Mutations in a nanobody designed against a Chengkuizengella c-type cytochrome

The target is a c-type cytochrome from Chengkuizengella, possibly a single domain of it: MSKMKKVFIIISLITIFTTACGDNNNVSEENQTSTAVDKNSPAYEIYQQNGCISCHGTDLEGKMGSLTNLQDVGARLNEDEIKNTLLNGKTGTVMPAYGESLSEEDIDTLTSWLSENQ

The starting nanobody, numbered sequentially rather than by an antibody scheme, is: EVQLQASGGGFVQPGGSLRLSCAASGSTSGLNSIGWFRQAPGKEREFVSAILLTESGASYYADSVKGRFTISRDNSKNTVYLQMNSLRAEDTATYYCAPMGYGLNRKGYDYWGQGTQVTVSS

Structure prediction before any mutation:
């Protein structure tokens, strides 16, 4: 009888740790700072001035779930795919096309910068 | 060309609700999406929500408003609504609606409109 009470206390402690670790969709809370985003670069200026922060975040962390995270976008998309997404948007989503609002030079600057994020 | 007009703002207490309207007029043939954006004094313009006006009607939310705000459309009136529930002080801003892309363009277009003020204060 008394052994079950001690096991119950141990289970409660494990449950607390498991709940804190297991349910945290923000696994990147402490690790996202290692990306070293250079906020003084010409590419970041284009990123900021064109409202990309609204959906992708100040540190590229994504504000609309993981699909808007750009911290490793170069590992998922090659340069041509990144450029196409910037030019034409992403079909079936609210990622807009910038081909008519940004110069090709600005598009290329963003593309090179984003492709380096691994 | 299309014109978008945001309306429905006002004063509300924390925890309260407001419904914003975005009415489209003029030519809407190239209008595939409408986004809501907000800007508080001294802060950057922030994406709030968007809806595709195409067949899917898919809707999108910033993480900061997900679960509290609902975007919808009434195609018969060319109007998009933003139902804002459980309002907080940080939701205080001027709210704008625009086509996606143009709402993010720093040059400004006629689609931007004047916006509608939402003030959440006790």
């Amino acid at each position: 009888m008394s052994k079950m009470k001690k096991v119950f206390i141990i289970i409660s402690l494990i449950t607390i740790f498991t709940t804190a670790c297991g349910d945290n969709n923000n696994v990147s809370e402490e690790n996202q700072t290692s990306t070293a985003v250079d906020k003084n670069s010409p590419a970041y200026e284009i990123y900021q001035q064109n409202g990309c922060i609204s959906c992708h975040g100040t540190d590229l962390e994504g504000k609309m779930g993981s699909l808007t995270n750009l911290q490793d976008v170069g590992a998922r998309l090659n340069e041509d795919e990144i450029k196409n997404t910037l030019l034409n948007g992403k079909t079936g989503t609210v990622m807009p096309a910038y081909g008519e609002s940004l110069s090709e030079e600005d598009i290329d600057t963003l593309t090179s910068w984003l492709s380096e994020n691994q | 060309e299309v014109q978008l007009q945001a309306s429905g703002g006002g004063f509300v207490q924390p925890g309260g609700s407001l419904r914003l309207s975005c009415a489209a007029s003029g030519s809407t043939s190239g209008l595939n999406s409408i986004g809501w954006f907000r800007q508080a004094p001294g802060k950057e313009r922030e994406f709030v929500s968007a809806i595709l006006l195409t067949e899917s009607g898919a809707s999108y939310y910033a993480d900061s408003v997900k679960g509290r705000f609902t975007i919808s459309r009434d195609n018969s009136k060319n109007t998009v609504y933003l139902q804002m529930n459980s309002l907080r002080a940080e939701d205080t801003a001027t709210y704008y609606c625009a086509p996606m892309g143009y709402g993010l363009n720093r040059k400004g277009y006629d689609y931007w409109g004047q916006g509608t003020q939402v003030t959440v204060s006790s």

All structures and outcomes below are computed, and none has been checked by measurement.

The first step, p.Tyr102Lys in CDR3, is predicted to improve binding. The tyrosine has no stable contact, whereas the lysine forms a salt bridge with target Glu100, so charge pairing probably explains the gain. Binder Asn32 also gains a hydrogen bond to the backbone of target Thr93, while binder Tyr60 stops packing against that threonine. This variant becomes the parent.

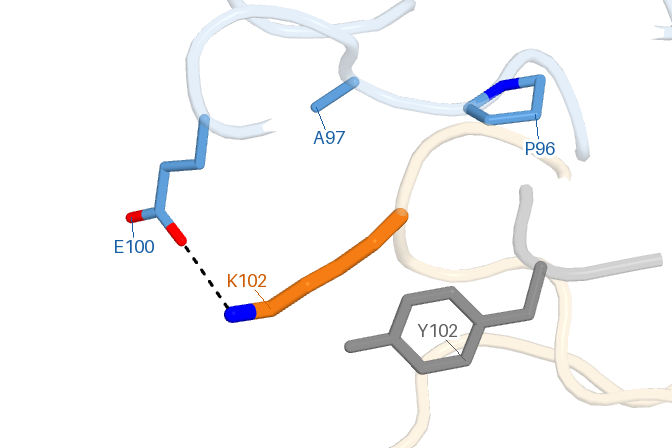
p.Tyr102Lys with target Pro96, Ala97 and Glu100, showing the old side chain in gray, the new one in orange and target residues in blue. The close-ups each come from a single predicted structure, whose polar contacts are dashed; the text counts only contacts that most of the models share.

With p.Lys102Trp, predicted binding is weaker. The uncharged indole gives up the salt bridge to target Glu100 and finds no lasting contact in return, and the hydrogen bond from binder Asn32 disappears too. Lys102 stays.

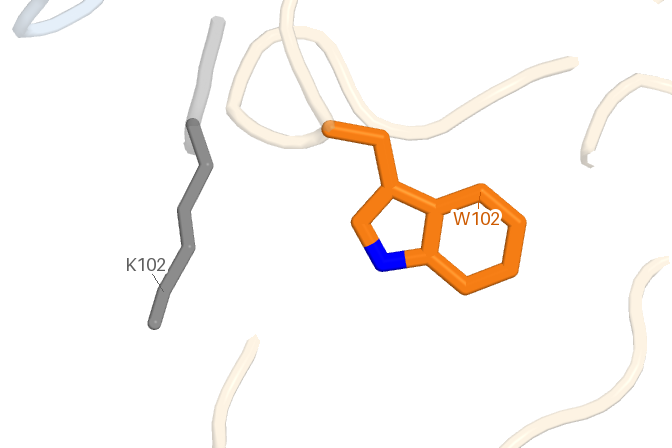
p.Lys102Trp, with no target residue near enough to draw.

The pair p.Gly101Tyr + p.Lys102Val gives a large predicted loss and is discarded. The variant cannot be placed on the target reliably. Valine cannot keep the salt bridge, and tyrosine may crowd the spot where glycine grazes target Pro96 and Ala97, but their effects cannot be separated.

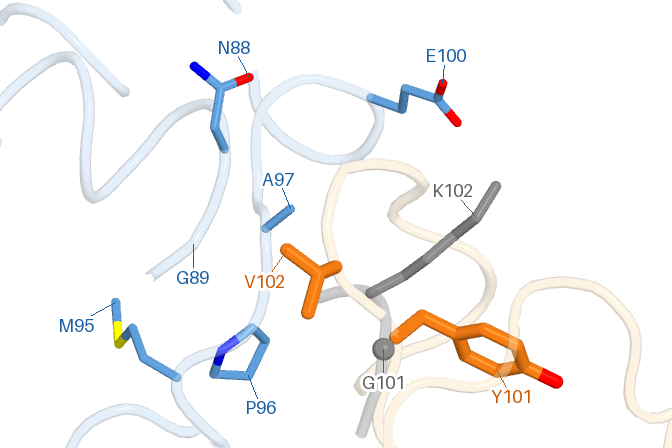
p.Gly101Tyr + p.Lys102Val laid onto the parent's pose, with target Met95, Pro96, Ala97 and Glu100.

Next, p.Lys102Arg + p.Leu104Tyr comes out behind in the prediction. Tyr104 rests against target Asn50 and Gly51, which the leucine only brushes, but Arg102 holds no steady contact despite its positive charge. The lost salt bridge may outweigh the new packing, though either mutation could be responsible. The parent is unchanged.

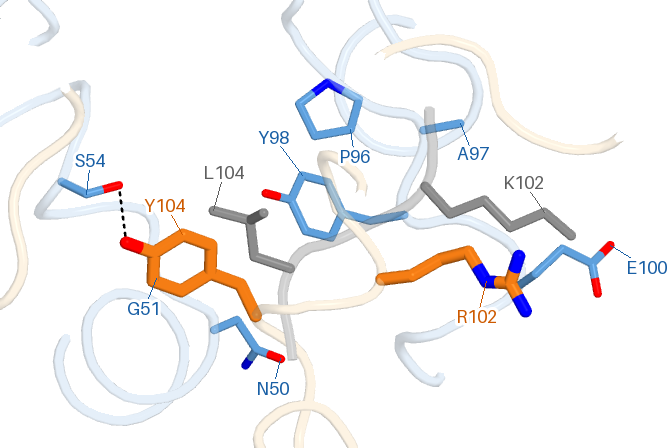
p.Lys102Arg + p.Leu104Tyr with target Asn50, Gly51, Tyr98 and Glu100.

The CDR3 mutation p.Arg106Trp yields a better predicted binder and the new parent. Arginine packs only against target Gln49, while tryptophan extends over Asn50, Gly51 and Ser54 as well. Its flat ring plausibly suits the surface left open by the glycine. Binder Leu52 also reaches target Thr93, although binder Asn32 loses its hydrogen bond there and binder Phe37 and Arg45 let go of target Ser54.

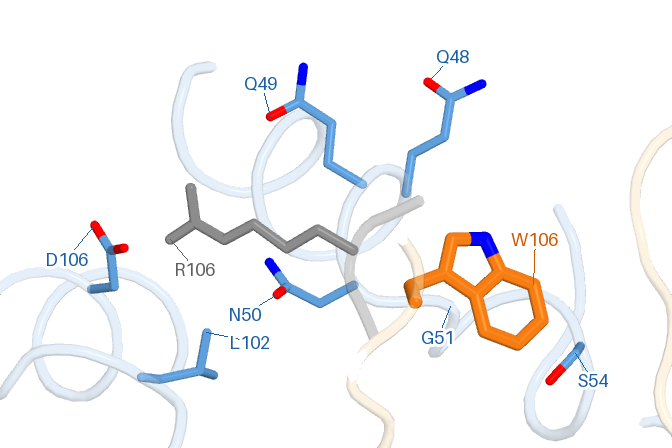
p.Arg106Trp with target Gln48, Gln49, Asn50, Gly51 and Ser54.

On this parent, p.Leu104Tyr alone is predicted to impair binding and is not kept. Leucine lightly touches target Asn50, Gly51, Ser54 and Tyr98, whereas tyrosine merely grazes Pro96. Despite new framework contacts with target Ser54, binder Trp106 loses part of its packing and binder Gly101 loses a backbone hydrogen bond to target Ala97. Tyrosine appears to unsettle its CDR3 neighbours.

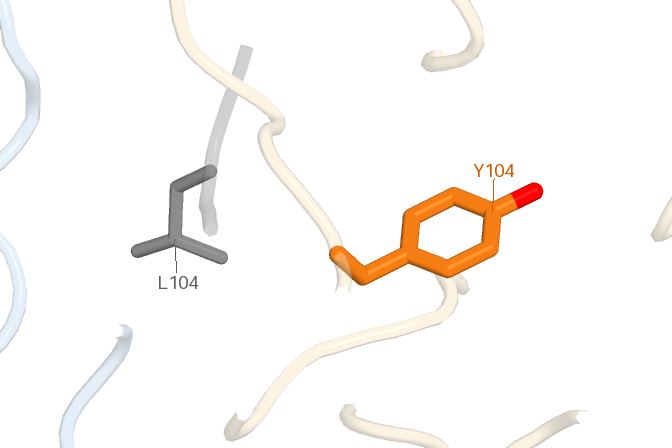
p.Leu104Tyr, with no target residue close enough to show.

The p.Gly101Val variant is a poorer predicted binder, so glycine remains. The backbone hydrogen bond to target Ala97 disappears and valine makes no stable contact. A branched side chain probably hinders the close approach or loop shape that this bond requires.

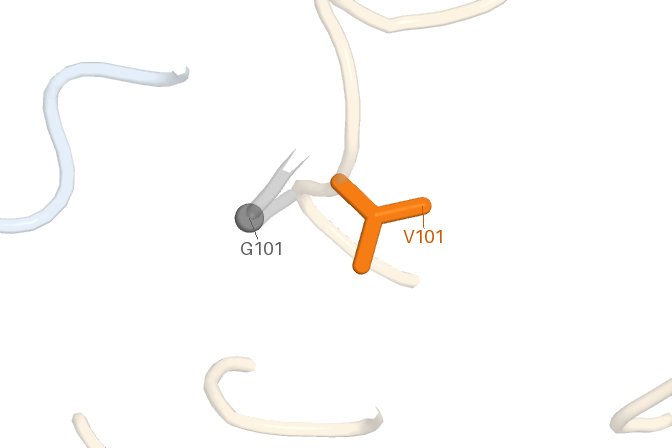
p.Gly101Val, with no target residue within drawing range.

For p.Asn105Ser the result is a predicted loss, and the parent stands. Neither CDR3 side chain has a steady target contact, so the cause seems indirect. The bond from binder Gly101 to target Ala97 and the packing of binder Leu52 on target Thr93 are lost, while framework residues gain contacts with target Ser54 and Lys63. Asparagine may help shape the loop.

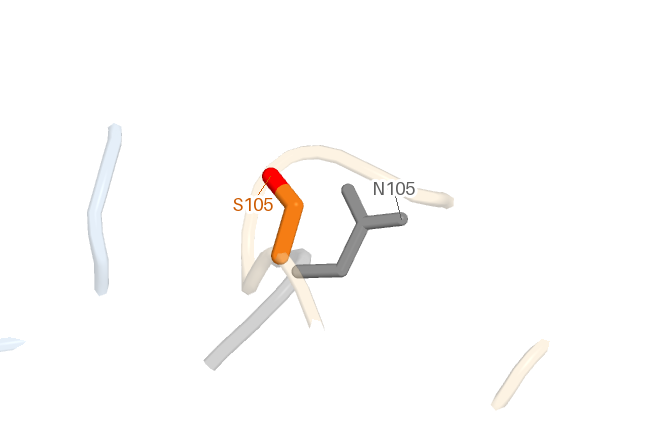
p.Asn105Ser, with no target residue drawn.

Predicted binding is much weaker with p.Lys102Ile, which is dropped. In this parent the lysine only skims target Ala97, Glu100 and Ser101, and isoleucine skims Pro96 and Ala97. Binder Gly101 again loses its backbone bond, and binder Leu52 leaves target Thr93. Removing a positive charge near the glutamate may contribute, but these light contacts do not explain the size of the loss.

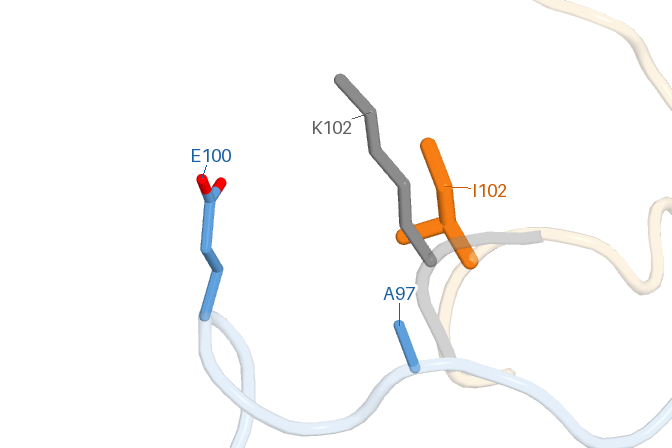
p.Lys102Ile with target Ala97 and Glu100.

The combination p.Ala50Trp + p.Met100Phe falls far behind in the prediction and is set aside. In the parent, Ala50 of CDR2 sits against target Val94, and Met100 of CDR3 lightly touches Val94 and Pro96. The variant has no dependable pose. The aromatic rings may overfill the space around the valine, though neither is tested alone.

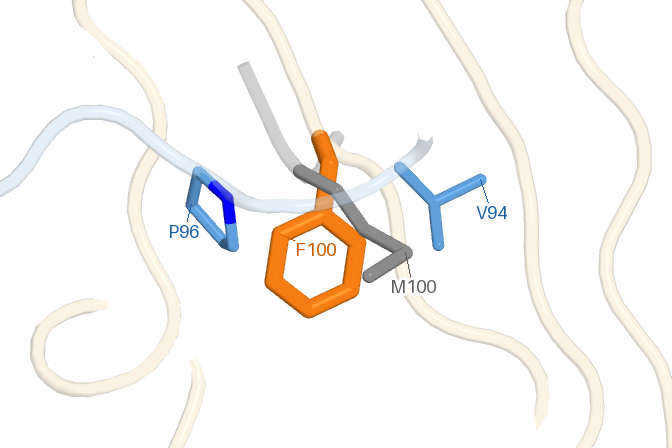
p.Met100Phe with target Val94 and Pro96.

In CDR2, p.Ile51Leu leaves predicted binding about the same and is not adopted. Isoleucine has no steady contact and leucine only just reaches target Val94, consistent with a conservative swap at the margin of the interface.

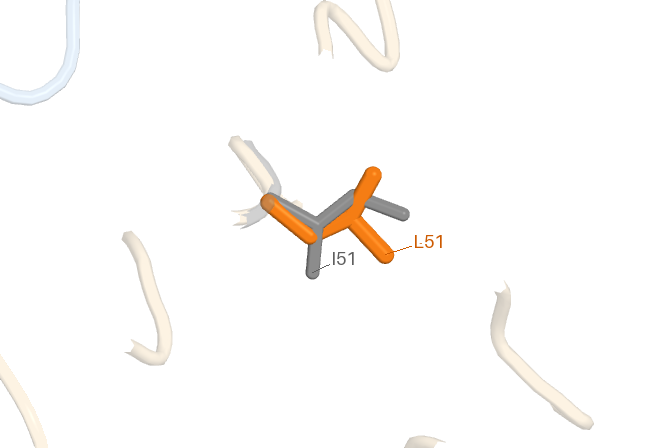
p.Ile51Leu, with no target residue near enough to draw.

The step p.Asn32His + p.Leu104Phe comes out ahead in the prediction and becomes the parent. In CDR1, His32 gives up the asparagine's faint contact with target Thr93. Phe104 replaces leucine's glancing contacts with packing against target Pro96 and Tyr98 and a backbone hydrogen bond to Ser101. Binder Met100 now packs against target Pro96, binder Lys102 meets target Glu100, and binder Phe47 hydrogen-bonds to target Ser54, which binder Trp106 releases. A nonpolar ring suits proline and tyrosine surfaces, making Phe104 a plausible contributor, but its effect is not isolated from that of His32.

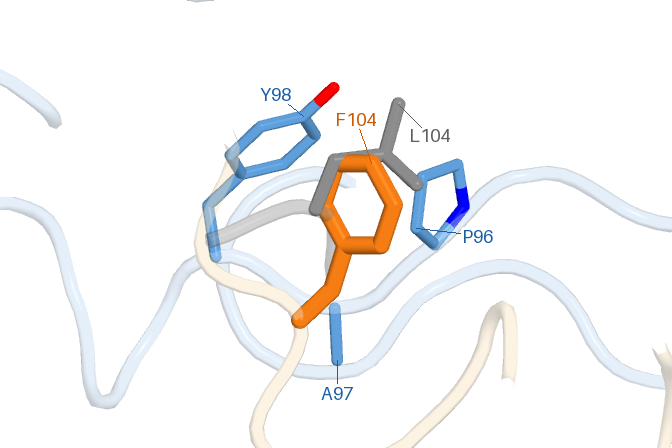
p.Leu104Phe with target Pro96, Ala97 and Tyr98.

With p.Asn105Gln + p.Lys107Arg, predicted binding is essentially unchanged, and the parent is retained. Glutamine lies against target Ser101 as asparagine now does, while arginine touches target Gln49 more lightly than lysine. Both CDR3 swaps preserve polarity and charge, which may be why they are tolerated together.

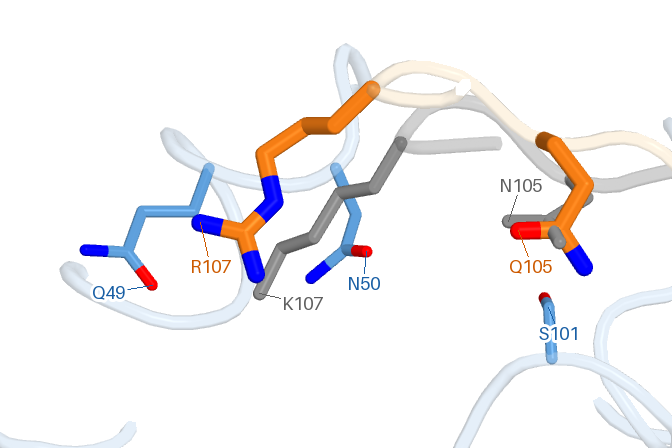
p.Asn105Gln + p.Lys107Arg with target Gln49, Asn50 and Ser101.

The mutation p.Gly108Ser is roughly neutral in the prediction and is not carried forward. Neither residue holds a contact with the target from this CDR3 position.

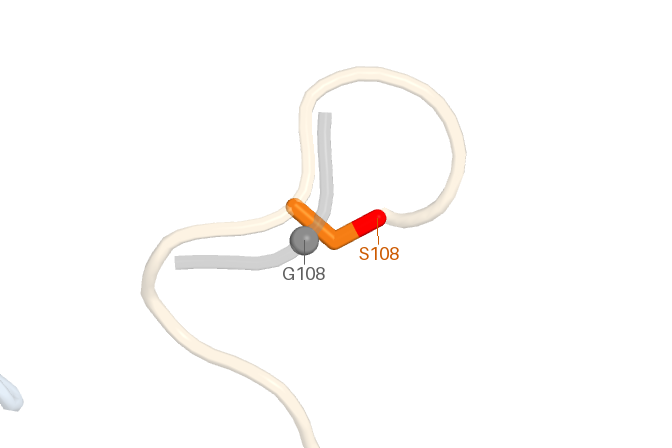
p.Gly108Ser, with no target residue close enough to show.

Together, p.Trp106Asn + p.Lys107Tyr are predicted to impair binding greatly and are discarded. Asparagine only brushes target Asn50, where tryptophan covers Asn50 and Gly51, and tyrosine loses lysine's packing against target Gln49. Binder Met100 also leaves target Pro96, and binder Phe104 loses its hydrogen bond. New framework contacts apparently cannot compensate, and the loss cannot be assigned to either mutation.

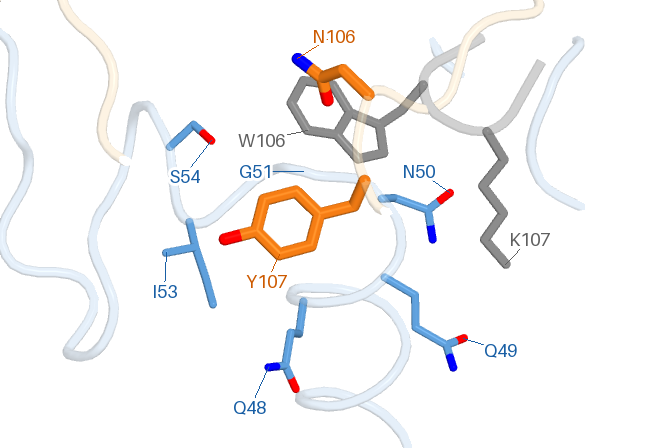
p.Trp106Asn + p.Lys107Tyr with target Gln49, Asn50, Gly51 and Ser54.

The charge reversal p.Lys107Asp produces a far poorer predicted binder, so lysine stays. The short aspartate scarcely reaches target Gln49. Binder Phe47, Leu52 and Asn105 lose contacts, although binder Asp63 and Trp106 gain some. Since the variant with arginine is tolerated, length and positive charge may both matter on this acidic target.

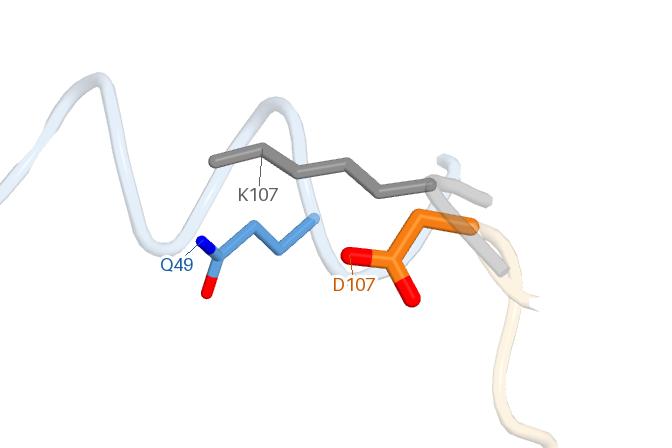
p.Lys107Asp with target Gln49.

For p.Leu52Ile + p.Phe104Tyr, predicted binding is weaker and the parent is kept. Leu52 in CDR2 spans target Gly92, Thr93 and Val94, whereas isoleucine retains only Thr93. Tyr104 trades phenylalanine's packing and hydrogen bond for a backbone bond to target Ala97. The pose shifts, bringing binder Glu44 to target Gln48 and Ile53 and loosening binder Phe47 from target Ser54. The added hydroxyl may fit poorly, in line with the earlier Tyr104 variants, but isoleucine could also contribute.

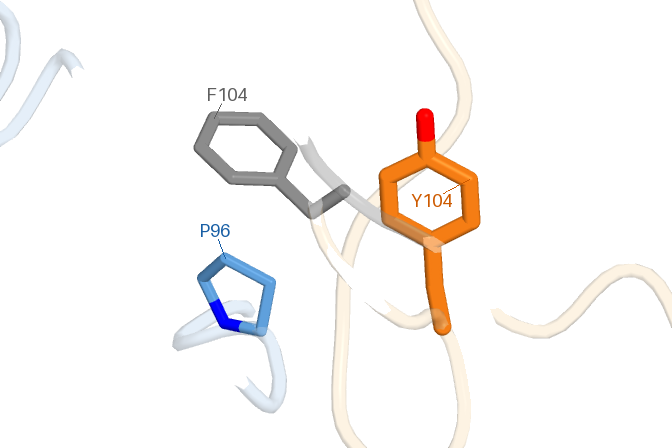
p.Phe104Tyr with target Pro96.

The pair p.Leu52Pro + p.Lys102Tyr brings a large predicted loss and is not kept. Proline abandons leucine's contacts with target Gly92 to Val94. Tyr102 leaves target Glu100 to lie along Asn88 to Thr91, with backbone bonds to Thr93 and Met95. These extensive contacts suggest a displaced CDR3 and do not rescue the prediction, though the mutations cannot be judged separately.

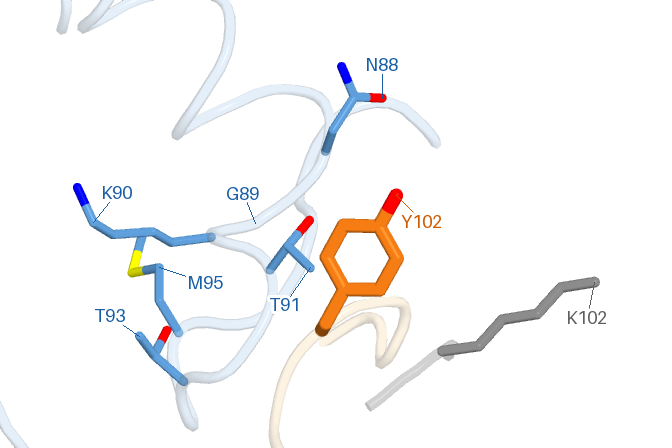
p.Lys102Tyr with target Asn88, Gly89, Lys90, Thr91, Thr93 and Met95.

The best design carries p.Asn32His + p.Tyr102Lys + p.Leu104Phe + p.Arg106Trp. It is a far better predicted binder than the start, with an interface modelled at moderate confidence.

Its sequence is: EVQLQASGGGFVQPGGSLRLSCAASGSTSGLHSIGWFRQAPGKEREFVSAILLTESGASYYADSVKGRFTISRDNSKNTVYLQMNSLRAEDTATYYCAPMGKGFNWKGYDYWGQGTQVTVSS

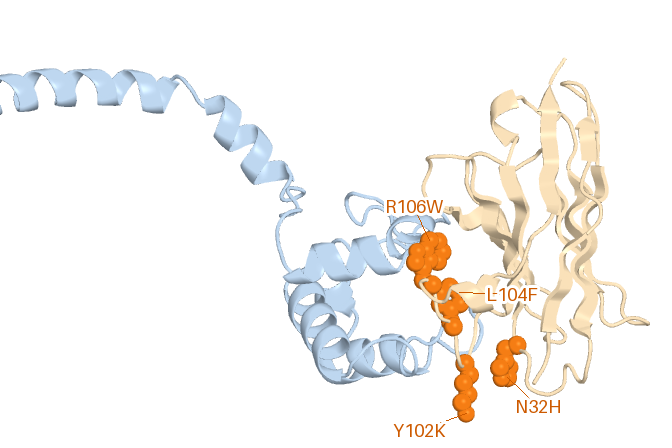
The final complex, with the target in pale blue, the binder in pale orange and the mutated side chains as orange spheres.

The predictions favor a nanobody that covers both the target's loop from Gly92 to Ser101 and its surface from Gln49 to Cys55. Binder Ala50, Leu52, Tyr60 and Met100 surround target Val94 with largely nonpolar side chains, and binder Phe47, never mutated here, lies against target Ser54, Cys55 and Met64. In CDR3, the preferred pattern is glycine at 101 for the backbone bond to target Ala97, lysine at 102 near target Glu100, and probably phenylalanine at 104 against target Pro96 and Tyr98. It continues with an amide side chain at 105 beside target Ser101, tryptophan at 106 over target Asn50 and Gly51, and a long basic residue at 107 by target Gln49.

The predictions disfavor bulk at binder position 101, hydrophobic or aromatic residues at 102, tyrosine at 104, serine at 105 and aspartate at 107. Variants that enlarge 50 and 100 together, or replace Leu52 alongside another mutation, also fall behind, while modest changes at 51 and 108 make little difference. Extra framework contacts recur in poorer predicted binders, so keeping CDR3 seated appears to matter more than adding contacts elsewhere.